# Side-chain substitutions in a minibinder against bacterial arsenate reductase

An arginine on a loop, immediately ahead of a cysteine, distinguishes the site on bacterial arsenate reductase examined here. Further arginines and a lysine make the surface largely basic, while a neighboring stretch presents a proline, a leucine and two glutamates. All structures and outcomes below were computed, so the effects are plausible but untested predictions.

Target sequence: MPLTVTLYHNNRCSKSRAALSLLQVRGVKTKVVDYLHSPPSFDELQSIFEKLGAESPRVMMRVKDDLYCELGLDNPDLSNDDLLRAVAEHPKLLERPIVVSGDKAAIGRPLENIEALL

Starting 91-residue minibinder: SLYDFYLEPFEKVAKQPPPSGFSGYEEFGVEVDKETYDKLDDIQDKADKKFEEAYDYLEEGNYEEMEKAFEEYQKINQKLYELILEIKKQQ

Structure prediction before any mutation:
């Protein structure tokens, strides 16, 4: 059963636009979240992290961004909550695109990760 | 308005996305391994960074800095396509 998916979207990012286009072409009912202007809460970010099933929130973070380095977020002693709180405080740190479908999520890098979720 | 005039190129960029994912490159006629994909993806991210900077300047009404950033975006994007075509030529 197809569910409404949530796309964490930045239209200024080519990969985020590709994810939106894929969802539209596939006819998937989509809730689009402009996360820079409607920033996800810490609880929402924690939910995304759990649904990704990754060992570290760093997979959902823009680790090459200047802000990531300026905040010292590469420090291995930082907890998962420390990292997620940093993203809550600085939404531009969120990696995009992210699609959440039910109890699963995928980061569209490469886009095939989102296709596999559909 | 002057804002609307400068917004038009940004909207055109949004309608013409580069190749996306491994399948996007295959549709463009280029087979890429992971190492090459990562290189191309990094260049796309750099282009996107300049596009984002230009858009921020547009929102601030700083059209001089907006034009500089948009020109840098165009240079990086051109380099991306030149590299894609070079790889295709060598296959």
């Amino acid at each position: 059963m197809p569910l409404t998916v949530t796309l964490y979207h930045n239209n200024r990012c080519s990969k985020s636009r590709a994810a939106l286009s894929l969802l539209q072409v596939r006819g998937v009912k989509t809730k689009v979240v402009d996360y820079l202007h409607s920033p996800p809460s810490f609880d929402e970010l924690q939910s995304i992290f759990e649904k990704l099933g990754a060992e570290s929130p760093r997979v959902m973070m823009r680790v090459k961004d200047d802000l990531y380095c300026e905040l010292g977020l590469d420090n291995p002693d930082l907890s998962n909550d420390d990292l997620l709180r940093a993203v809550a405080e600085h939404p531009k740190l969120l990696e995009r695109p992210i699609v959440v479908s039910g109890d699963k999520a995928a980061i569209g890098r490469p886009l095939e990760n989102i296709e596999a979720l559909l | 308005s002057l804002y609307d005039f400068y917004l038009e190129p940004f909207e055109k960029v949004a309608k013409q996305p580069p190749p996306s994912g491994f399948s996007g490159y295959e549709e463009f006629g280029v087979e890429v391994d992971k190492e090459t994909y990562d290189k191309l993806d990094d260049i796309q991210d750099k282009a996107d960074k300049k596009f984002e900077e230009a858009y921020d300047y547009l929102e601030e009404g700083n059209y001089e800095e907006m034009e500089k950033a948009f020109e840098e975006y165009q240079k990086i994007n051109q380099k991306l396509y030149e590299l894609i075509l070079e790889i295709k030529k060598q296959q």

The binder's third helix initially ran along the basic surface, and its second met the target's Pro110 and Glu112. Each variant was built on and compared with the template, the best design up to that point. Only a favored variant replaced it.

## K12A/Q16G/D38E

The binder's Lys12, Gln16 and Asp38 had no lasting contact with the target. The calculation disfavored their replacement. The new residues made no contact either, but the binder moved, and its Phe22 lost hold of target Pro110 and Glu112. Positions outside the interface may therefore influence how the binder sits.

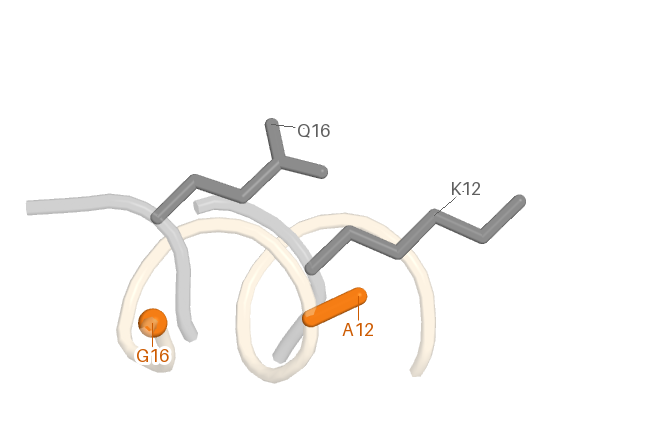
K12A and Q16G, with old side chains in gray and new ones in orange; target residues, blue in close-ups, are too distant to appear. Dashes in these pictures mark polar contacts in a single prediction; the text goes by what most predictions agree on, which may be fewer bonds.

## A14M/Y37Q/F51Y

On the binder, Ala14 grazed target Arg17, Tyr37 rested on Pro110, and Phe51 lay against Arg12. This variant was strongly disfavored, and no reliable complex emerged. Losing the ring that covered the proline was one possible cause, though not an isolated one.

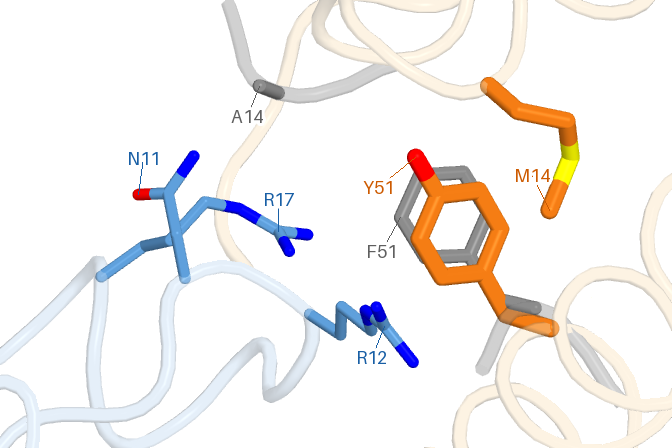
F51Y and A14M with target Asn11, Arg12 and Arg17.

## Y6I/P18K/Y55M

Binder Tyr6 had no steady partner, whereas Pro18 touched target Ser14 and Tyr55 leaned on Arg12. The calculation preferred the template. Binder Lys18 formed a salt bridge with target Glu112 and Met55 still met Arg12, but the binder repositioned and its residues 22 and 23 lost their hydrogen bonds to Glu112. The new ion pair apparently did not compensate.

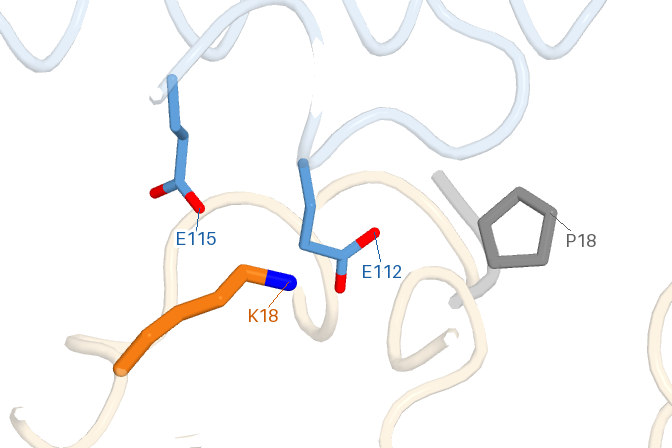
P18K with target Glu112 and Glu115, the old binder superimposed on the new pose.

## F22R/D41Q/E52W

Binder Phe22 contacted target Pro110 and Glu112, Asp41 paired with Lys15, and Glu52 engaged Asn10, Arg12, Arg62 and Arg96. Replacing them was heavily disfavored, leaving the binder's placement uncertain. Removing two carboxylates and adding an arginine probably suited the basic surface poorly.

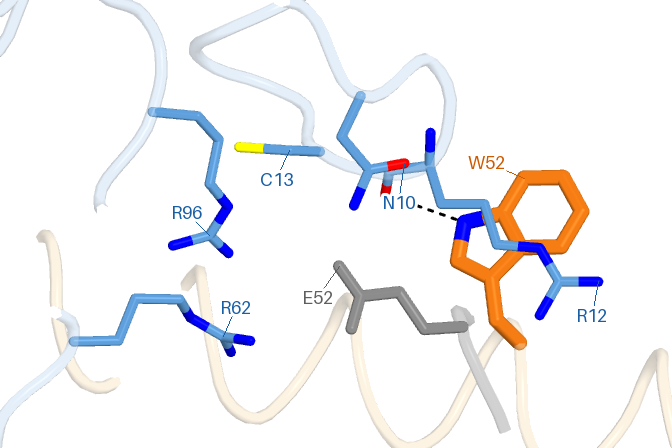
E52W with target Asn10, Arg12, Arg62 and Arg96.

## Y37H/D41N

Here the binder's Tyr37, on target Pro110, changed together with Asp41, the partner of Lys15. The calculation strongly disfavored the pair and found no dependable arrangement. Histidine offers a smaller, more polar ring, and asparagine keeps aspartate's shape without its charge. Either difference could have mattered.

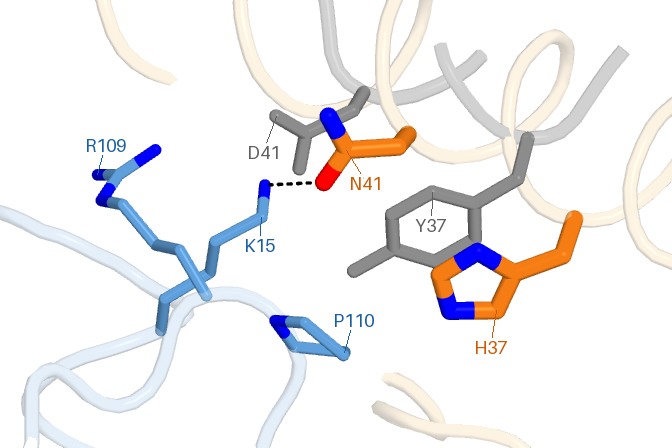
D41N and Y37H with target Lys15, Arg109 and Pro110.

## F22E/Q44R/F51I

Binder Gln44 hydrogen-bonded to target Lys15, while Phe22 and Phe51 covered Pro110 and Arg12, respectively. The result was disfavored by a wide margin, with no trustworthy pose. Two aromatic rings had been removed, and a glutamate at binder position 22 might also have repelled target Glu112.

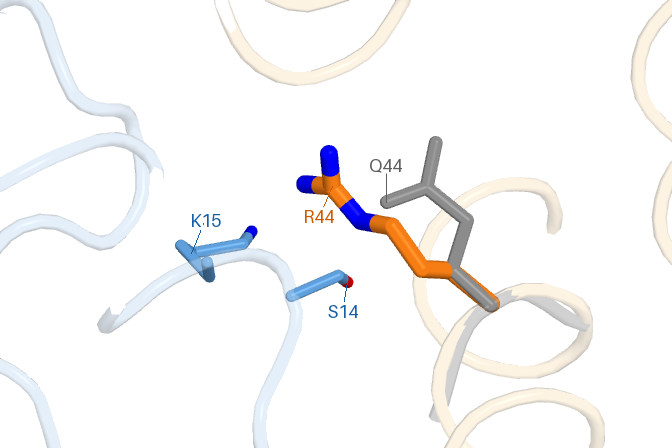
Q44R with target Ser14 and Lys15.

## E26K/T36I/Q44R

Of the binder's Glu26, Thr36 and Gln44, only the last had a steady contact, its hydrogen bond to target Lys15. The calculation favored this variant, which became the template. Binder Arg44 hydrogen-bonded to both the backbone and side chain of target Ser14 and lay along Lys15, although Pro18 left Ser14. Arginine's reach and hydrogen-bond donors offered a likely explanation, but the other substitutions, which made no contact, may have contributed. Q44R alone had evidently not doomed the preceding variant.

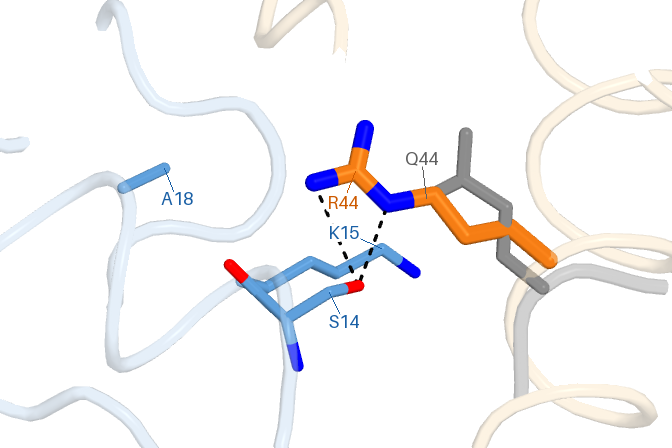
Q44R with target Ser14, Lys15 and Ala18.

## A14M/S23Y

Binder Ala14 only brushed target Asn11 and Arg17, and Ser23 bonded to Glu112 through both backbone and side chain. The pair was favored and carried forward. Binder Met14 settled against Asn11 and Arg17, Tyr23 retained the backbone bond, and Pro18 returned to target Ser14. Flexible methionine plausibly filled space that alanine had left empty, and the serine hydroxyl appeared dispensable.

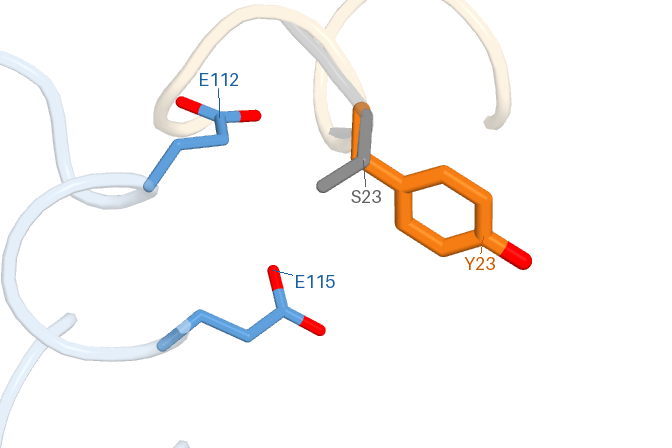
S23Y with target Glu112 and Glu115.

## R44Y/Y55V

In this template, binder Arg44 touched target Ser14 and Lys15 only lightly, and Tyr55 rested on Arg12. The calculation came down heavily against the variant. The replacements kept similar contacts, but the binder shifted, separating its Pro18 from target Ser14 and its Lys49 from Asp66. Short, branched valine may have supported the arginine, and its own helix, less well than tyrosine.

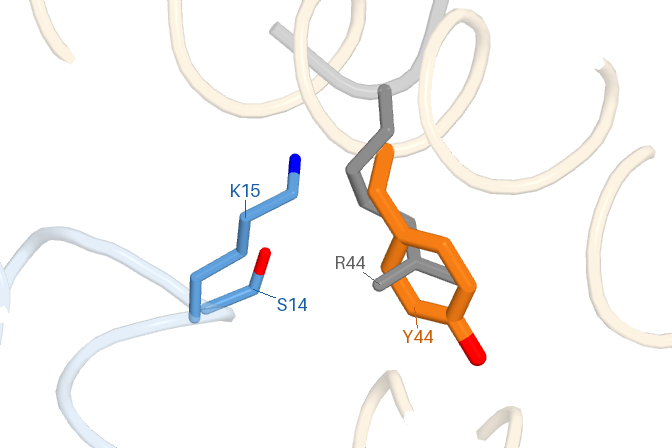
R44Y with target Ser14 and Lys15.

## E11R/M14Y/E52D

Binder Glu11 lacked a steady partner, Met14 lay against target Asn11 and Arg17, and Glu52 touched Arg12 while bridging Arg62 and Arg96. These substitutions were strongly disfavored and yielded no credible complex. Aspartate may have been too short for the arginines, or tyrosine too rigid for methionine's place.

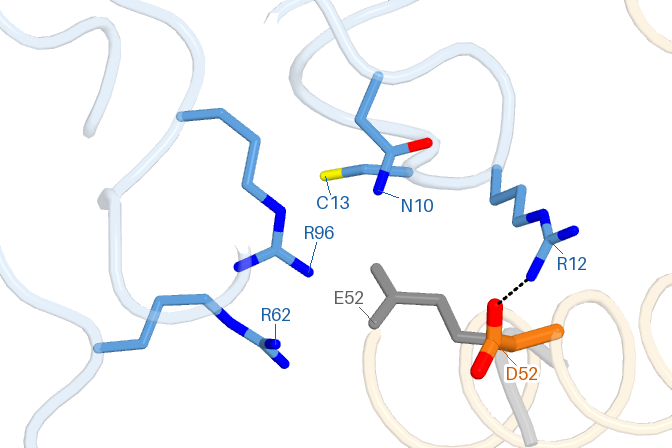
E52D with target Arg12, Arg62 and Arg96.

## F22Y/F51Y/E52D

The binder's Phe22 met target Pro110 and Glu112, Phe51 met Arg12, and Glu52 paired with Arg62 and Arg96. Although chemically conservative, the changes were sharply disfavored, and the binder could not be placed with confidence. The recurrence of E52D suggested that reach mattered as well as charge, but the added hydroxyls remained possible causes.

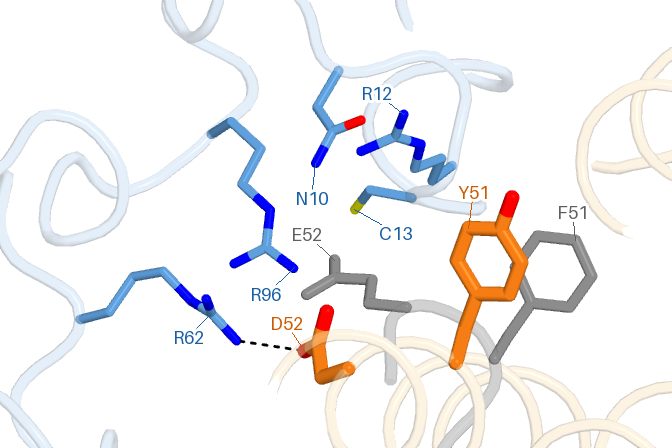
E52D and F51Y with target Arg12, Arg62 and Arg96.

## P17D/Y23L/Y81W

Binder Pro17 and Tyr81 made no lasting target contact, and Tyr23 held Glu112 through its backbone. Favored by the calculation, this variant became the new template. Binder Asp17 touched target Ser14 and formed a salt bridge with Arg17, Leu23 preserved the backbone bond, and Trp81 stayed out of contact. The binder moved, giving up contacts that included its Asp42 bridge to target Lys64. The new charge pair was the most visible gain, though it was not tested alone.

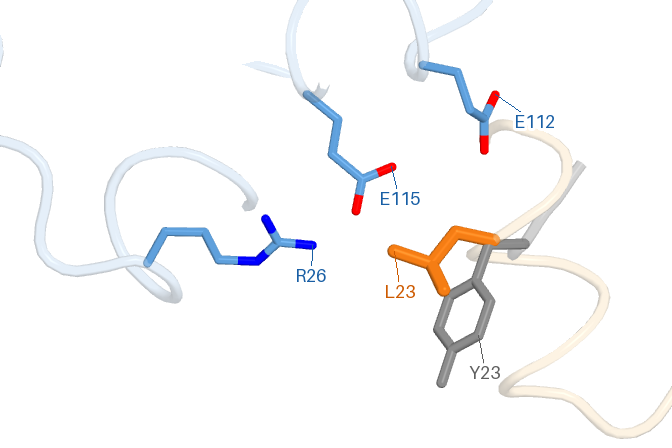
Y23L with target Arg26, Glu112 and Glu115.

## F22I/L23M/Y37E

Binder Phe22 and Tyr37 both covered target Pro110, and the backbones of Phe22 and Leu23 bonded to Glu112. The variant was disfavored. Binder Ile22 kept Glu112 but lost Pro110, Met23 lost its backbone bond, and Glu37 brought a like charge near Glu112. An uncovered proline and charge repulsion probably both counted against it.

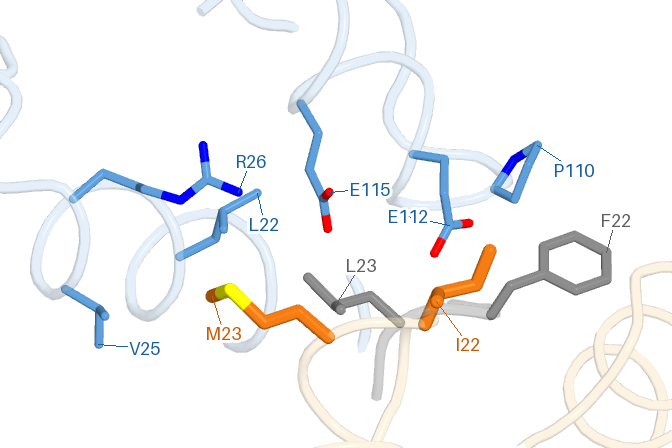
L23M and F22I with target Arg26, Pro110, Glu112 and Glu115.

## S20G/G21N

In a binder loop, Ser20 skimmed target Ala18 and Leu111, and Gly21 skimmed Leu111 and Glu112. The calculation disfavored altering them. Binder Asn21 gained contact with Leu111, but Gly20 had no partner and Asp17 left target Ser14. Moving the glycine may have changed the loop's preferred shape.

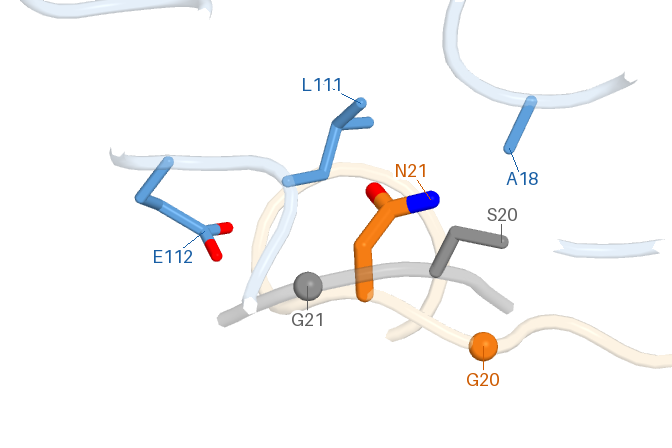
G21N and S20G with target Ala18, Leu111 and Glu112.

## M14W/G21N/L23N

Binder Met14 lay against target Arg17 with a backbone hydrogen bond, Gly21 lightly touched Leu111 and Glu112, and Leu23 bonded to Glu112. This combination was strongly disfavored. Binder Asn21 and Asn23 added hydrogen bonds to target Glu112 and Glu115, respectively, yet Trp14 scarcely reached Arg17, and both Asp17 and Arg44 lost their interactions with target Ser14. Those losses seemingly outweighed the new polar contacts.

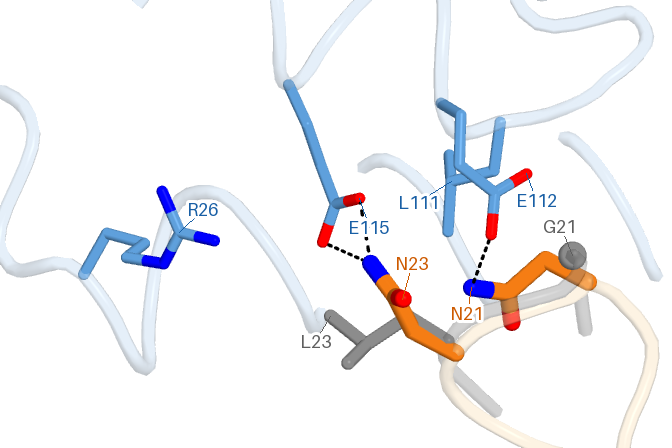
L23N and G21N with target Leu111, Glu112 and Glu115.

## M14Y/D17N/E59S

The binder's Met14 and Asp17 both engaged target Arg17, and Glu59 paired with Arg12. The calculation was firmly against the variant, disfavoring it greatly and returning no reliable pose. Neutralizing two arginine partners was a plausible cause, as was placing another aromatic ring at binder position 14.

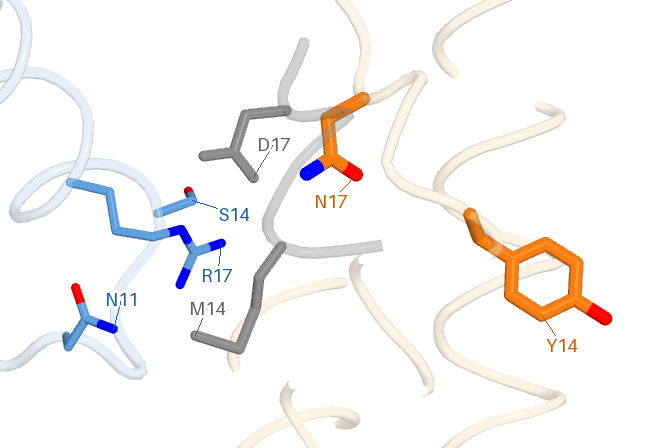
M14Y and D17N with target Asn11, Ser14 and Arg17, the variant superimposed on the earlier design's pose.

## L23Y/D45W

Binder Leu23 bonded to target Glu112 through its backbone, and Asp45 bridged Lys15 and Arg109. The template was favored by a wide margin. Binder Tyr23 kept the backbone bond, whereas Trp45 rested on target Lys64 and formed neither salt bridge. Since an earlier template had accommodated Tyr23, the missing carboxylate was the likelier cause.

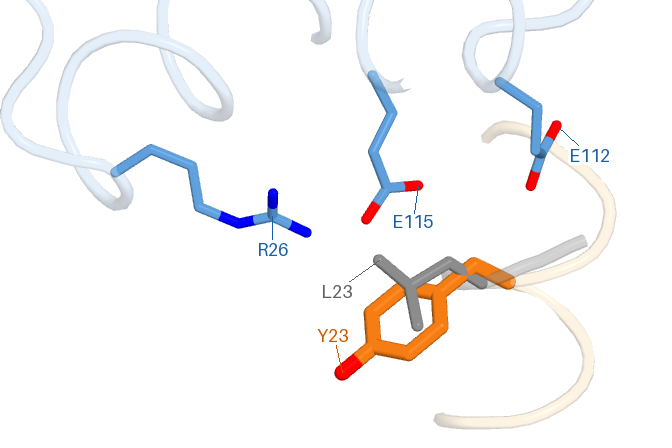
L23Y with target Arg26, Glu112 and Glu115.

## D17E/R44L/F51A

Binder Asp17 paired with target Arg17, Arg44 hydrogen-bonded to Ser14 beside Lys15, and Phe51 grazed Arg12. Their replacement was heavily disfavored. Binder Glu17 lost the salt bridge, Leu44 offered only nonpolar contact, and Ala51 offered none. The binder also shifted, breaking its backbone bonds to target Glu112. Preserving the charge at position 17 was apparently not enough amid these changes.

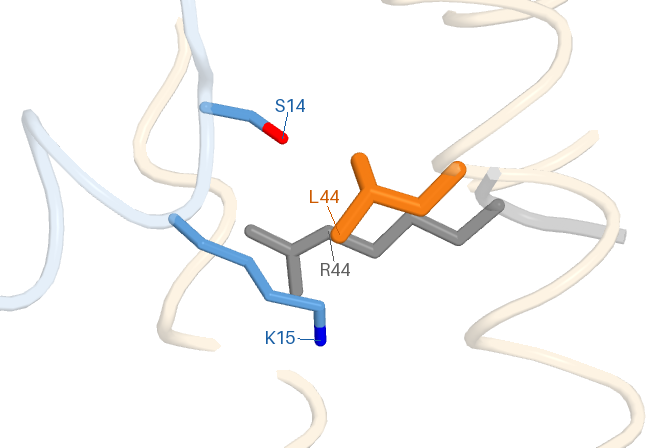
R44L with target Ser14 and Lys15.

## D17Y/L23M/F51L

Binder Asp17 met target Ser14 and Arg17, Leu23 held Glu112, and Phe51 made slight contact with Arg12. The calculation strongly disfavored this variant and left its placement unresolved. Loss of the Arg17 salt bridge may have contributed. Every variant lacking binder Phe51 had fared very poorly, which its slight target contact did not explain.

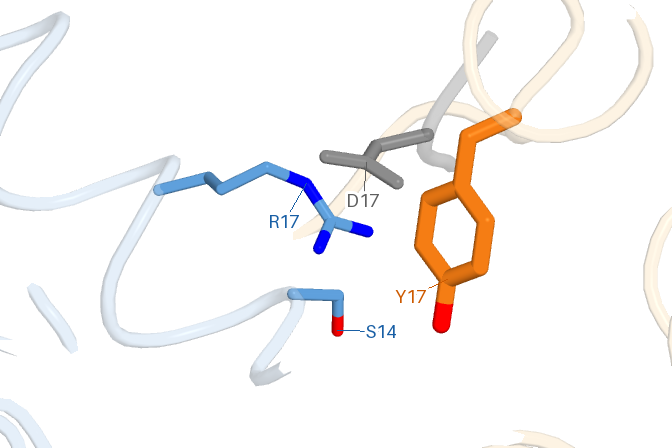
D17Y with target Ser14 and Arg17, the variant superimposed on the earlier design's pose.

## The resulting design and its interface

The best design overall was the P17D/Y23L/Y81W variant, which differed from the start by A14M/P17D/S23L/E26K/T36I/Q44R/Y81W. The calculation favored it greatly over the starting binder and modelled its interface with confidence.

Final sequence: SLYDFYLEPFEKVMKQDPPSGFLGYKEFGVEVDKEIYDKLDDIRDKADKKFEEAYDYLEEGNYEEMEKAFEEYQKINQKLWELILEIKKQQ

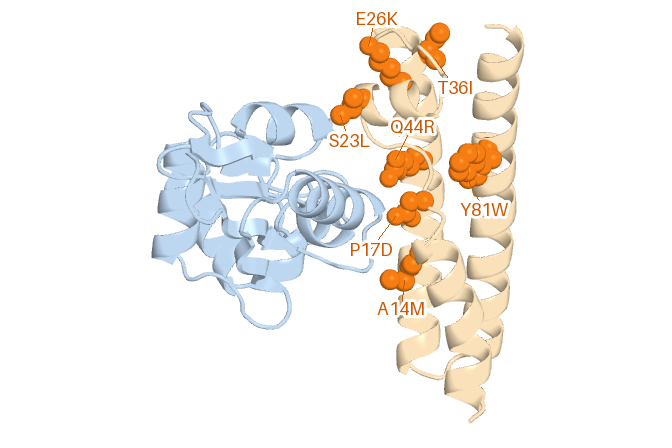
The final complex, with the target in pale blue, the binder in pale orange and side chains that differ from the start as orange spheres.

Because substitutions came in groups, the preferences at single positions remain inferences. Above all, the predictions favored carboxylates facing the target's basic residues: binder Asp41 and Asp45 at Lys15, Asp45 also at Arg109, Glu52 at Arg62, Asp56 and Glu59 at Arg12, and Asp17 at Arg17. Target Ser14 was served by hydrogen bonds from binder Arg44 and Asp48.

The favored nonpolar contacts were aromatic rings at binder positions 22 and 37 over target Pro110, Tyr55 against Arg12 with Phe51 retained nearby, and a flexible Met14 against Arg17. Binder residues 22 and 23 held target Glu112 through their backbones, with serine, tyrosine or leucine accommodated at 23.

The predictions argued against neutralizing the interface acids, changing the length of binder Asp17 or Glu52, placing an aromatic ring at position 14, or bringing a negative charge near target Glu112. They also disfavored new contacts gained at the expense of established ones at target Ser14, Pro110 and Glu112.